Q: A histidine sits on one strand of the binding site, with nonpolar side chains and acidic helices nearby. It belongs to the target, a plasmid stabilization protein from Pseudomonadota.

The target sequence is: MRLLRIHAAAAEEAAEAAAWYEKERPGLGADFEHAVDAALDLLEQEVVPLTSMPGVAGARGVKRLMLRRFPYAVIVRERDTEIFVIAFAH

The starting minibinder is: MRRRRRPFSASLRRLLRRLAAALERMSRAAEALLDALFAAAADPEEIDDVYLMILGRIAHYYNDPSGREFTRILDRKHRRFRRRVAAR

Co-folded model of the target and the binder:
């Protein structure tokens, strides 16, 4: 497993999205948070191949994993010993 | 970059949110927001974090021709503002 780090700004994005979904329907924010947790688990386990971003981003180790059920991408900077979550992008 | 855990300022967060929305819509406003965003960053570490966050979003939302052009603009502004903050 690699060290997983999450930038505070990305964590805030996820929390804001969860809050928005919870306002749309009770329980939906919790579902979003579970989807986020599942994605973070996959990132730590290194069992899911991540999609390299095109161009300069890909050359610099930026990769993407889509959440299940929700139209959000987890954007990370991947390195040998660390994966750094930098965004939850709609 | 990775050792700092301090959250972004409220103003930086708002600018980043506006930029993210502009990129999602492929709005011309995205370029104008870059200067404001980098100017709001407090130190070289925040400038580098902001750079990565924007780079990832450009790649997420834009096709190759537009993405390459905007990335060149991003790289130029990153270098400029990194120099300015380092000189403070």
């Amino acid at each position: 497993m690699r060290l997983l780090r999450i930038h505070a700004a990305a964590a805030e994005e996820a929390a804001e999205a969860a809050a928005w979904y919870e306002k749309e329907r009770p329980g939906l924010g919790a579902d979003f948070e579970h989807a986020v947790d599942a994605a973070l688990d996959l990132l730590e386990q290194e069992v899911v191949p991540l999609t390299s971003m095109p161009g300069v981003a890909g050359a610099r180790g930026v990769k993407r994993l889509m959440l299940r059920r929700f139209p959000y991408a987890v954007i990370v900077r991947e390195r040998d010993t660390e994966i750094f979550v930098i965004a939850f992008a709609h | 970059m990775r050792r700092r855990r301090r959250p972004f300022s409220a103003s930086l967060r708002r600018l980043l949110r506006r930029l993210a929305a502009a990129l999602e819509r492929m709005s011309r406003a995205a370029e104008a927001l870059l200067d404001a965003l980098f100017a709001a960053a407090a130190d070289p570490e925040e400038i580098d974090d902001v750079y990565l966050m924007i780079l990832g979003r450009i790649a997420h939302y834009y096709n190759d021709p537009s993405g390459r052009e905007f990335t060149r603009i991003l790289d130029r502004k990153h270098r400029r503002f990194r120099r300015r903050v380092a000189a403070r």

What kind of evidence is there about swaps in this binder?

A: Every structure and outcome here is computed, and no binding has been measured.

Q: The starting design is the incumbent. What happens with valine in place of its Met53, in helix 3?

A: The modelled interaction gets much weaker. Methionine rests against the target's His7 and Ile86, while the valine design has no reliable placement. The shorter side chain may fit poorly in this version of the binder.

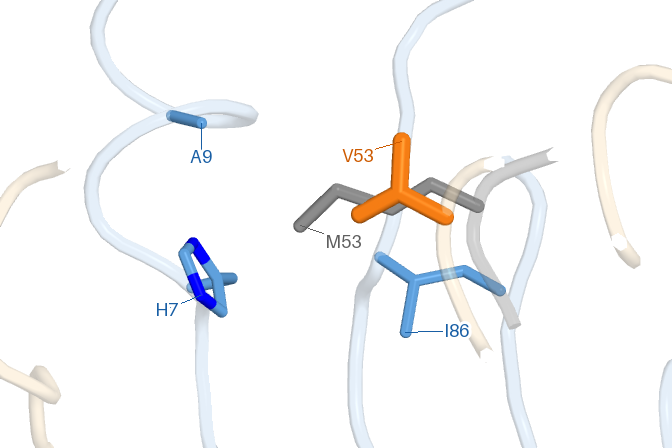
Valine in place of Met53 near target His7, Ala9 and Ile86, with the old side chain gray, the new one orange and target residues blue. These views use one predicted model apiece and draw its polar contacts as dashes; the description keeps to bonds found in a majority of the models.

Q: And arginine in place of Ala20, in helix 1?

A: That weakens the modelled interaction. Alanine has no lasting contact, whereas arginine forms salt bridges with target Glu13 and Glu16, and the binder's N-terminal loop also gains contacts. These gains do not explain the result.

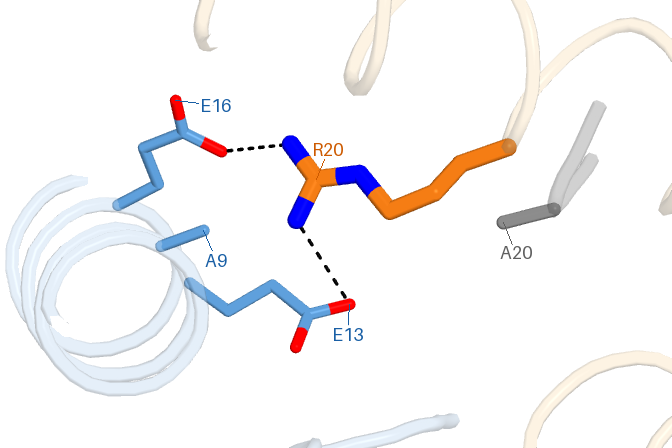
Arginine in place of Ala20, with target Ala9, Glu13 and Glu16.

Q: What about lysine in place of Arg17, on the same helix?

A: The modelled interaction becomes far weaker. Arginine pairs with target Glu16, but with lysine the binder's position is uncertain. The charge is unchanged, so arginine's reach or its broad hydrogen-bonding tip may matter.

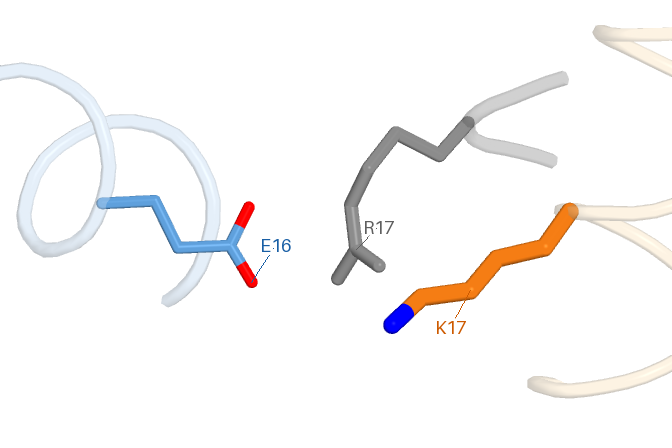
Lysine in place of Arg17, with target Glu16.

Q: How does alanine in place of Leu52, in helix 3, fare?

A: It greatly weakens the modelled interaction. Leucine lies against target Arg77, and the alanine design finds no dependable fit. A methyl group probably leaves too much of that surface uncovered.

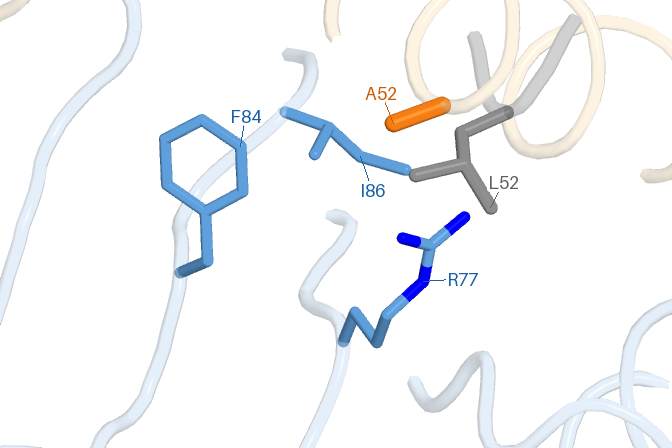
Alanine in place of Leu52, with target Arg77, Phe84 and Ile86.

Q: Tyrosine in place of Phe8, in the N-terminal loop?

A: The modelled interaction gets weaker. Phenylalanine touches target His7 and Ala9, while the tyrosine design cannot be placed with confidence. The added hydroxyl may be too bulky or polar here.

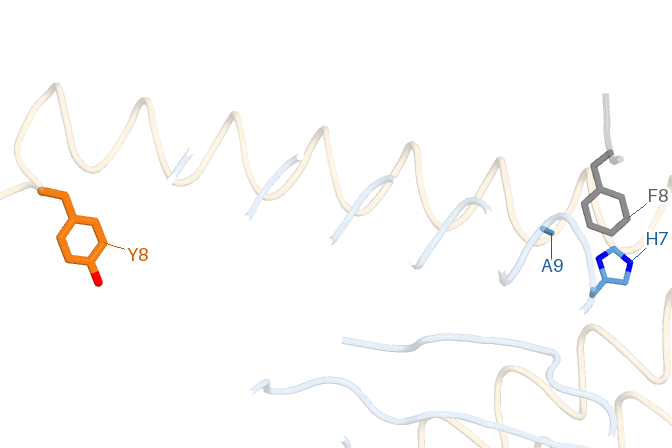
Tyrosine in place of Phe8, overlaid on the earlier design's pose, with target His7 and Ala9.

Q: What does methionine in place of Thr71, in helix 4, do?

A: It makes the modelled interaction weaker. Threonine sits against target Val56, and methionine leaves the docking unresolved. A compact side chain may suit this spot better than a long, flexible one.

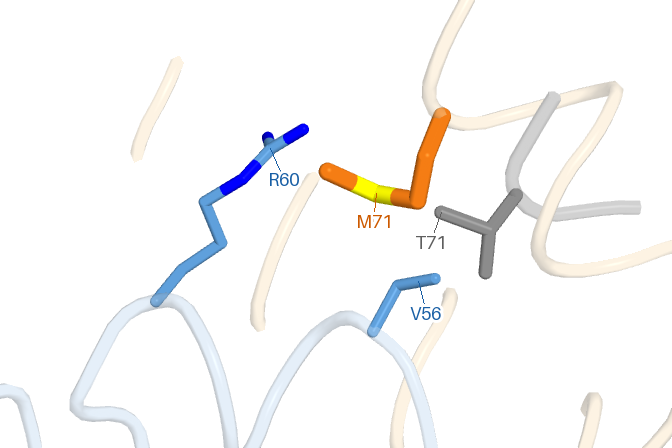
Methionine in place of Thr71, with target Val56 and Arg60.

Q: And phenylalanine in place of Arg57, in helix 3?

A: The result is a much weaker modelled interaction. Arginine forms a salt bridge with target Glu13, and the new design has no trustworthy pose. An uncharged ring cannot supply that pairing, which is a plausible cause.

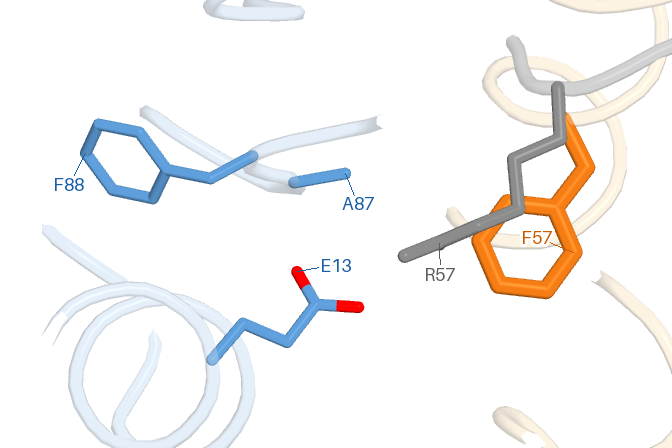
Phenylalanine in place of Arg57, overlaid on the earlier design's pose, with target Glu13, Ala87 and Phe88.

Q: What about arginine in place of Gly67, in helix 4?

A: The modelled interaction gets stronger, and this design becomes the incumbent. Glycine makes no steady contact, while arginine reaches target Pro54. That contact may help, as may arginine's greater tendency to form a helix.

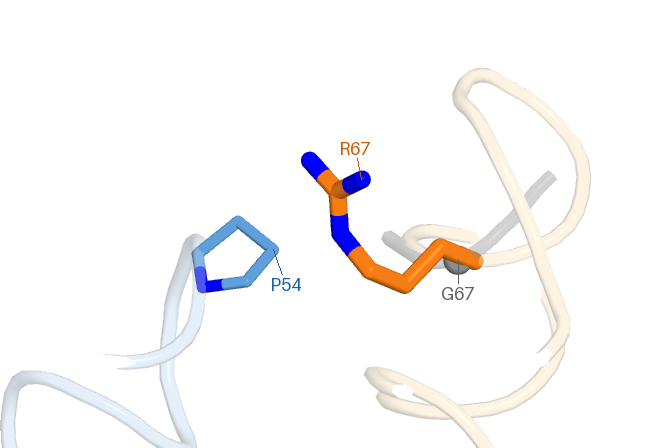
Arginine in place of Gly67, with target Pro54.

Q: How about alanine in place of His60, in helix 3?

A: The modelled interaction weakens sharply. Histidine hydrogen-bonds to target Arg64 and leans on target Ile75, whereas alanine yields no reliable arrangement. Losing both the ring's bulk and its polar atoms probably accounts for this.

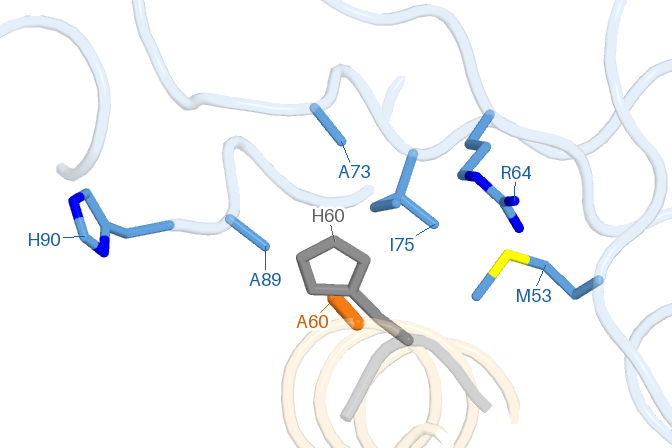
Alanine in place of His60, with target residues including Arg64, Ile75, Ala89 and His90.

Q: With Arg67 present, what does arginine in place of Ala20 do?

A: Again the modelled interaction gets weaker. Neither side chain holds a target contact this time. The binder's Asp49 gains a salt bridge with target Arg5, but its Arg67 leaves target Pro54, so the contacts give no clear explanation.

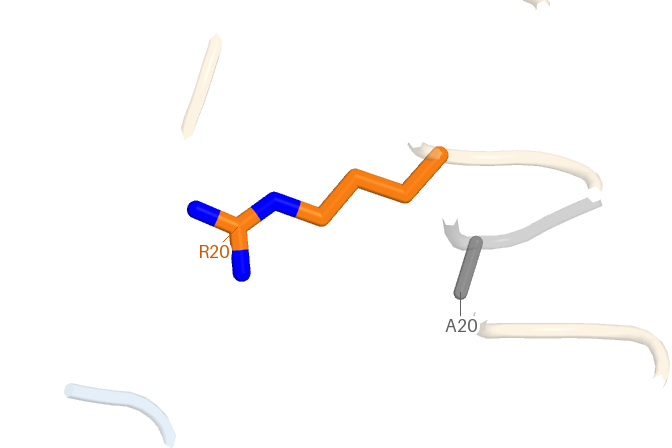
Arginine in place of Ala20, with the old binder overlaid on the new pose and no target residue close enough to draw.

Q: Suppose one design has valine in place of Arg5, threonine in place of Arg6, arginine in place of Ala20 and valine in place of Met53?

A: Together they strengthen the modelled interaction, and all carry forward in the new incumbent. Binder Val5 touches target Ala8, where arginine had no steady partner. Binder Arg6 only grazed target His7, but Thr6 hydrogen-bonds to target Arg5 and pairs its backbone with target Ile6 and Ala8, like an added strand.

The binder's Arg20 pairs with target Glu13 and Glu16, and its Val53 keeps methionine's contacts with target His7 and Ile86, although its His60 loses the bond to target Arg64. The swaps at 20 and 53 each weaken the prediction alone, so context evidently matters, and no single swap can take the credit.

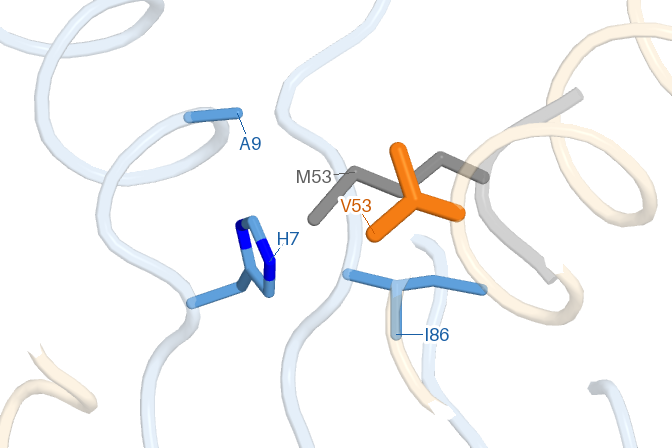
Valine in place of Met53, with target His7, Ala9 and Ile86.

Q: What follows from histidine in place of Arg3, in the N-terminal loop?

A: The modelled interaction is essentially unchanged, so the incumbent stays. Arginine's salt bridges with target Asp37, Asp41 and Glu44 go, while histidine rests on target Leu4, Ile6 and Leu40. Binder Arg2 picks up target Asp41, which may compensate.

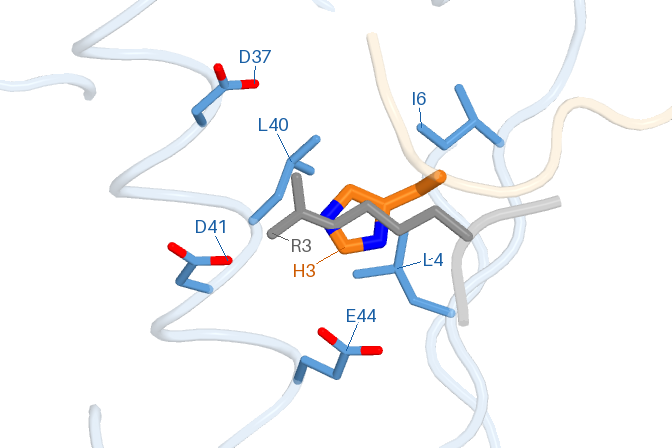
Histidine in place of Arg3, with target Leu4, Ile6, Asp37, Leu40, Asp41 and Glu44.

Q: And phenylalanine in place of Tyr51, in helix 3?

A: A stronger modelled interaction makes this the incumbent. The ring still lies against target Arg60 but gives up tyrosine's hydrogen bond to it, suggesting that the bond is dispensable. New contacts from binder Phe8 to target Ala8 and Ala9, and from binder Tyr61 to target Ala89, may contribute, although helix 1 loses some salt bridges.

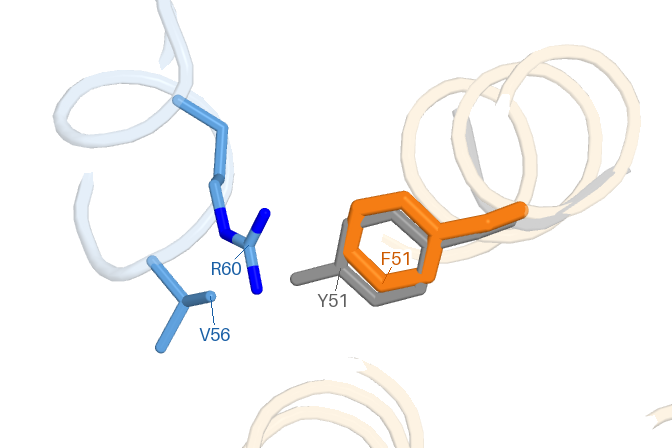
Phenylalanine in place of Tyr51, with target Val56 and Arg60.

Q: What about methionine in place of Phe8, aspartate in place of Gly56, lysine in place of Arg57 and leucine in place of Tyr61?

A: The modelled interaction gets far weaker, with no settled pose. In the incumbent, Phe8 covers target His7, Ala8 and Ala9, Arg57 pairs with target Glu13, and Tyr61 bonds to the backbone of target His90. Binder Gly56 skims target Met53, Val62, Ile75 and Ile86, a nonpolar patch where aspartate could be costly, but the swaps cannot be separated.

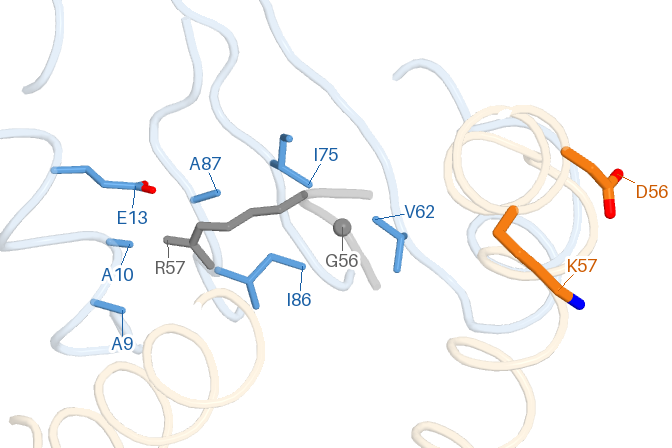
Lysine in place of Arg57 and aspartate in place of Gly56, overlaid on the earlier design's pose, with target residues including Glu13, Val62, Ile75 and Ile86.

Q: How does leucine in place of Phe8 fare?

A: The modelled interaction grows stronger, and the incumbent now carries Leu8. Leucine keeps the contact with target His7 but drops those with target Ala8 and Ala9, while binder Arg20 regains its salt bridge to target Glu13. Given the tyrosine result, a smaller nonpolar side chain may fit more easily.

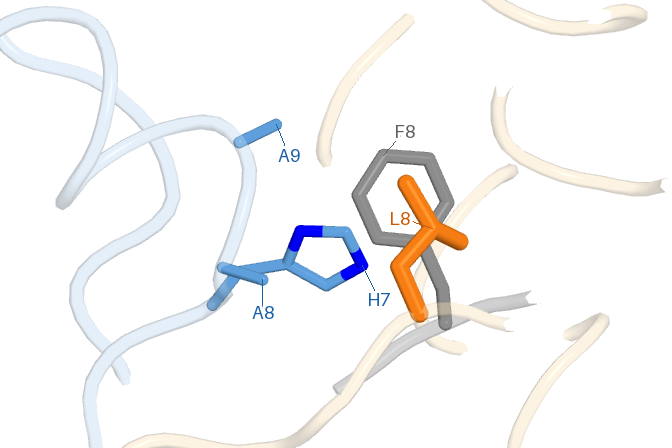
Leucine in place of Phe8, with target His7, Ala8 and Ala9.

Q: And isoleucine in place of Val5, glycine in place of Ser9, glutamate in place of Asp75 and methionine in place of His78?

A: This combination weakens the modelled interaction. Binder Ile5 keeps target Ala8 and adds target Ile6, while position 9 makes no steady contact either way. The binder's Asp75 salt bridge and His78 hydrogen bond to target Arg60 both disappear. That is a plausible cause, though neither swap is tested alone.

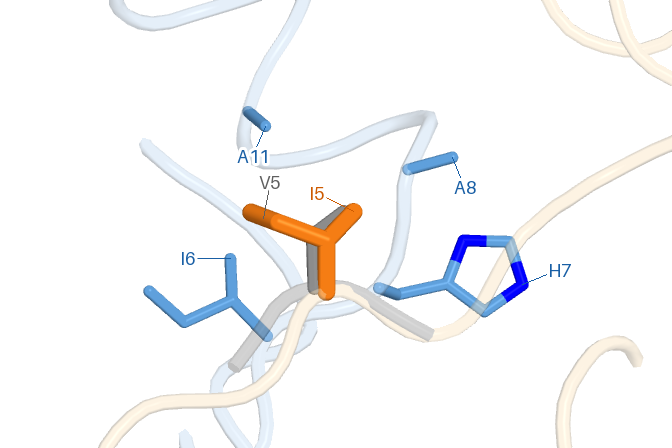
Isoleucine in place of Val5, with target Ile6, His7, Ala8 and Ala11.

Q: What about asparagine in place of Met1, lysine in place of Thr6, methionine in place of Leu52 and alanine in place of His60?

A: The modelled interaction becomes much weaker, and the binder's placement is unclear. In the incumbent, Met1 has no steady partner, Thr6 pairs with the target's backbone, Leu52 covers target Arg77, Phe84 and Ile86, and His60 meets target Ile75, Ala89 and His90. Alanine at 60 is a suspect, given its earlier effect alone, but the other swaps may contribute.

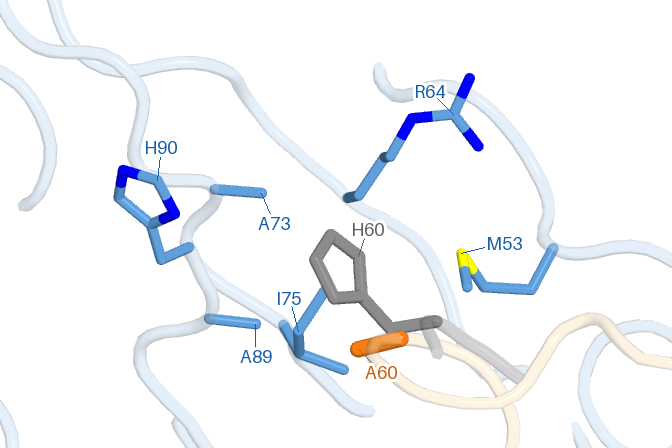
Alanine in place of His60, with target residues including Ile75, Ala89 and His90.

Q: Proline in place of Asp49, in helix 3?

A: It leaves the modelled interaction far weaker. Both residues touch target Phe84, but proline loses the salt bridge with target Arg5, and binder Thr71 slips off target Val56. The missing charge or proline's rigid backbone could be responsible.

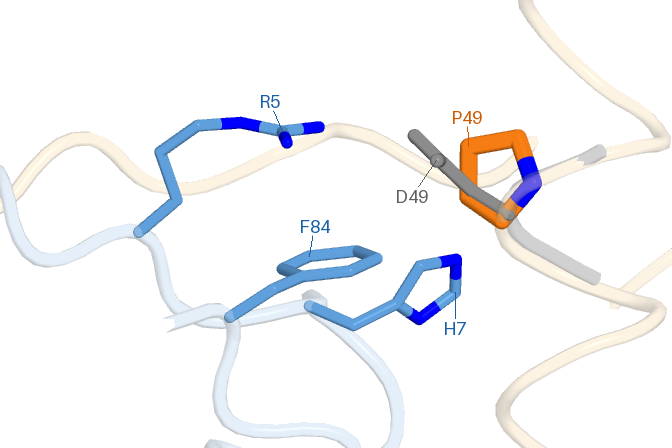
Proline in place of Asp49, with target Arg5, His7 and Phe84.

Q: And isoleucine in place of Val5, methionine in place of Ala30, tyrosine in place of His60 and glutamate in place of Pro65?

A: The modelled interaction gets weaker. Binder Ile5 touches target Ala8 as valine does, and positions 30 and 65 stay out of steady contact. Binder Tyr60 spreads onto target Met53 and Ala73 but loses histidine's hydrogen bond to the backbone of target His90, and the binder's Leu52, Leu55 and Tyr61 lose contacts too. The larger ring may nudge helix 3, though its effect is not isolated.

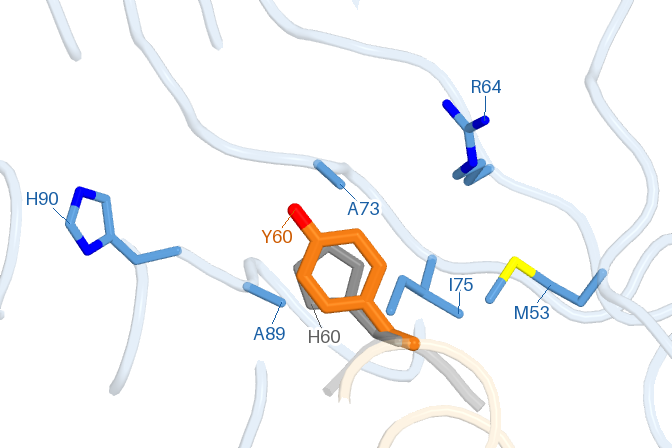
Tyrosine in place of His60, with target residues including Met53, Ala73, Ile75, Ala89 and His90.

Q: Which design is best overall?

A: The one carrying Val5, Thr6, Leu8, Arg20, Phe51, Val53 and Arg67. Its modelled interaction is much stronger than the starting design's, and its interface is predicted with confidence.

Its sequence is: MRRRVTPLSASLRRLLRRLRAALERMSRAAEALLDALFAAAADPEEIDDVFLVILGRIAHYYNDPSRREFTRILDRKHRRFRRRVAAR

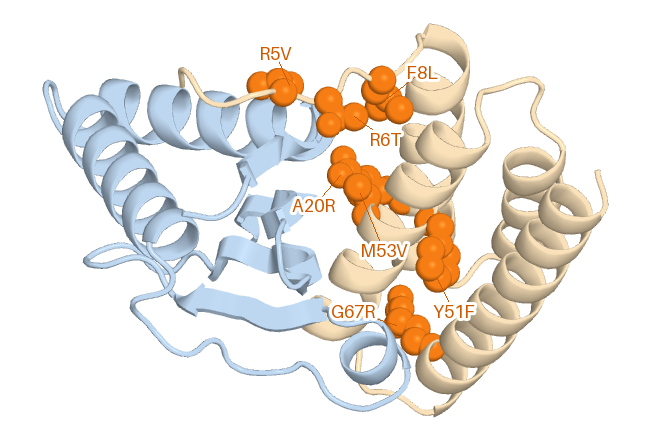
The whole final complex, with the target pale blue, the binder pale orange and side chains that differ from the start as orange spheres.

Q: What does this target want from a binder?

A: The predictions favor an N-terminal loop that pairs backbones with target Ile6 and Ala8, with leucine at binder position 8 against target His7. On helix 3 they favor nonpolar Leu52 and, alongside the loop swaps, Val53 over target Ile86, Phe51 against target Arg60, and His60 reaching target Ile75 and His90.

Around that core, they favor complementary charges: binder Asp49 for target Arg5, binder Asp75 with His78 for target Arg60, and binder Arg57 for target Glu13. They also favor compact Thr71 and arginine at binder positions 17 and 67, although neither arginine holds a steady contact in the best design.

The predictions argue against alanine at binder positions 52 or 60, tyrosine at 8, proline at 49, phenylalanine at 57 and, less certainly, aspartate at 56. They do not reliably reward extra contacts, and a swap that weakens the modelled interaction alone can still belong to a stronger combination.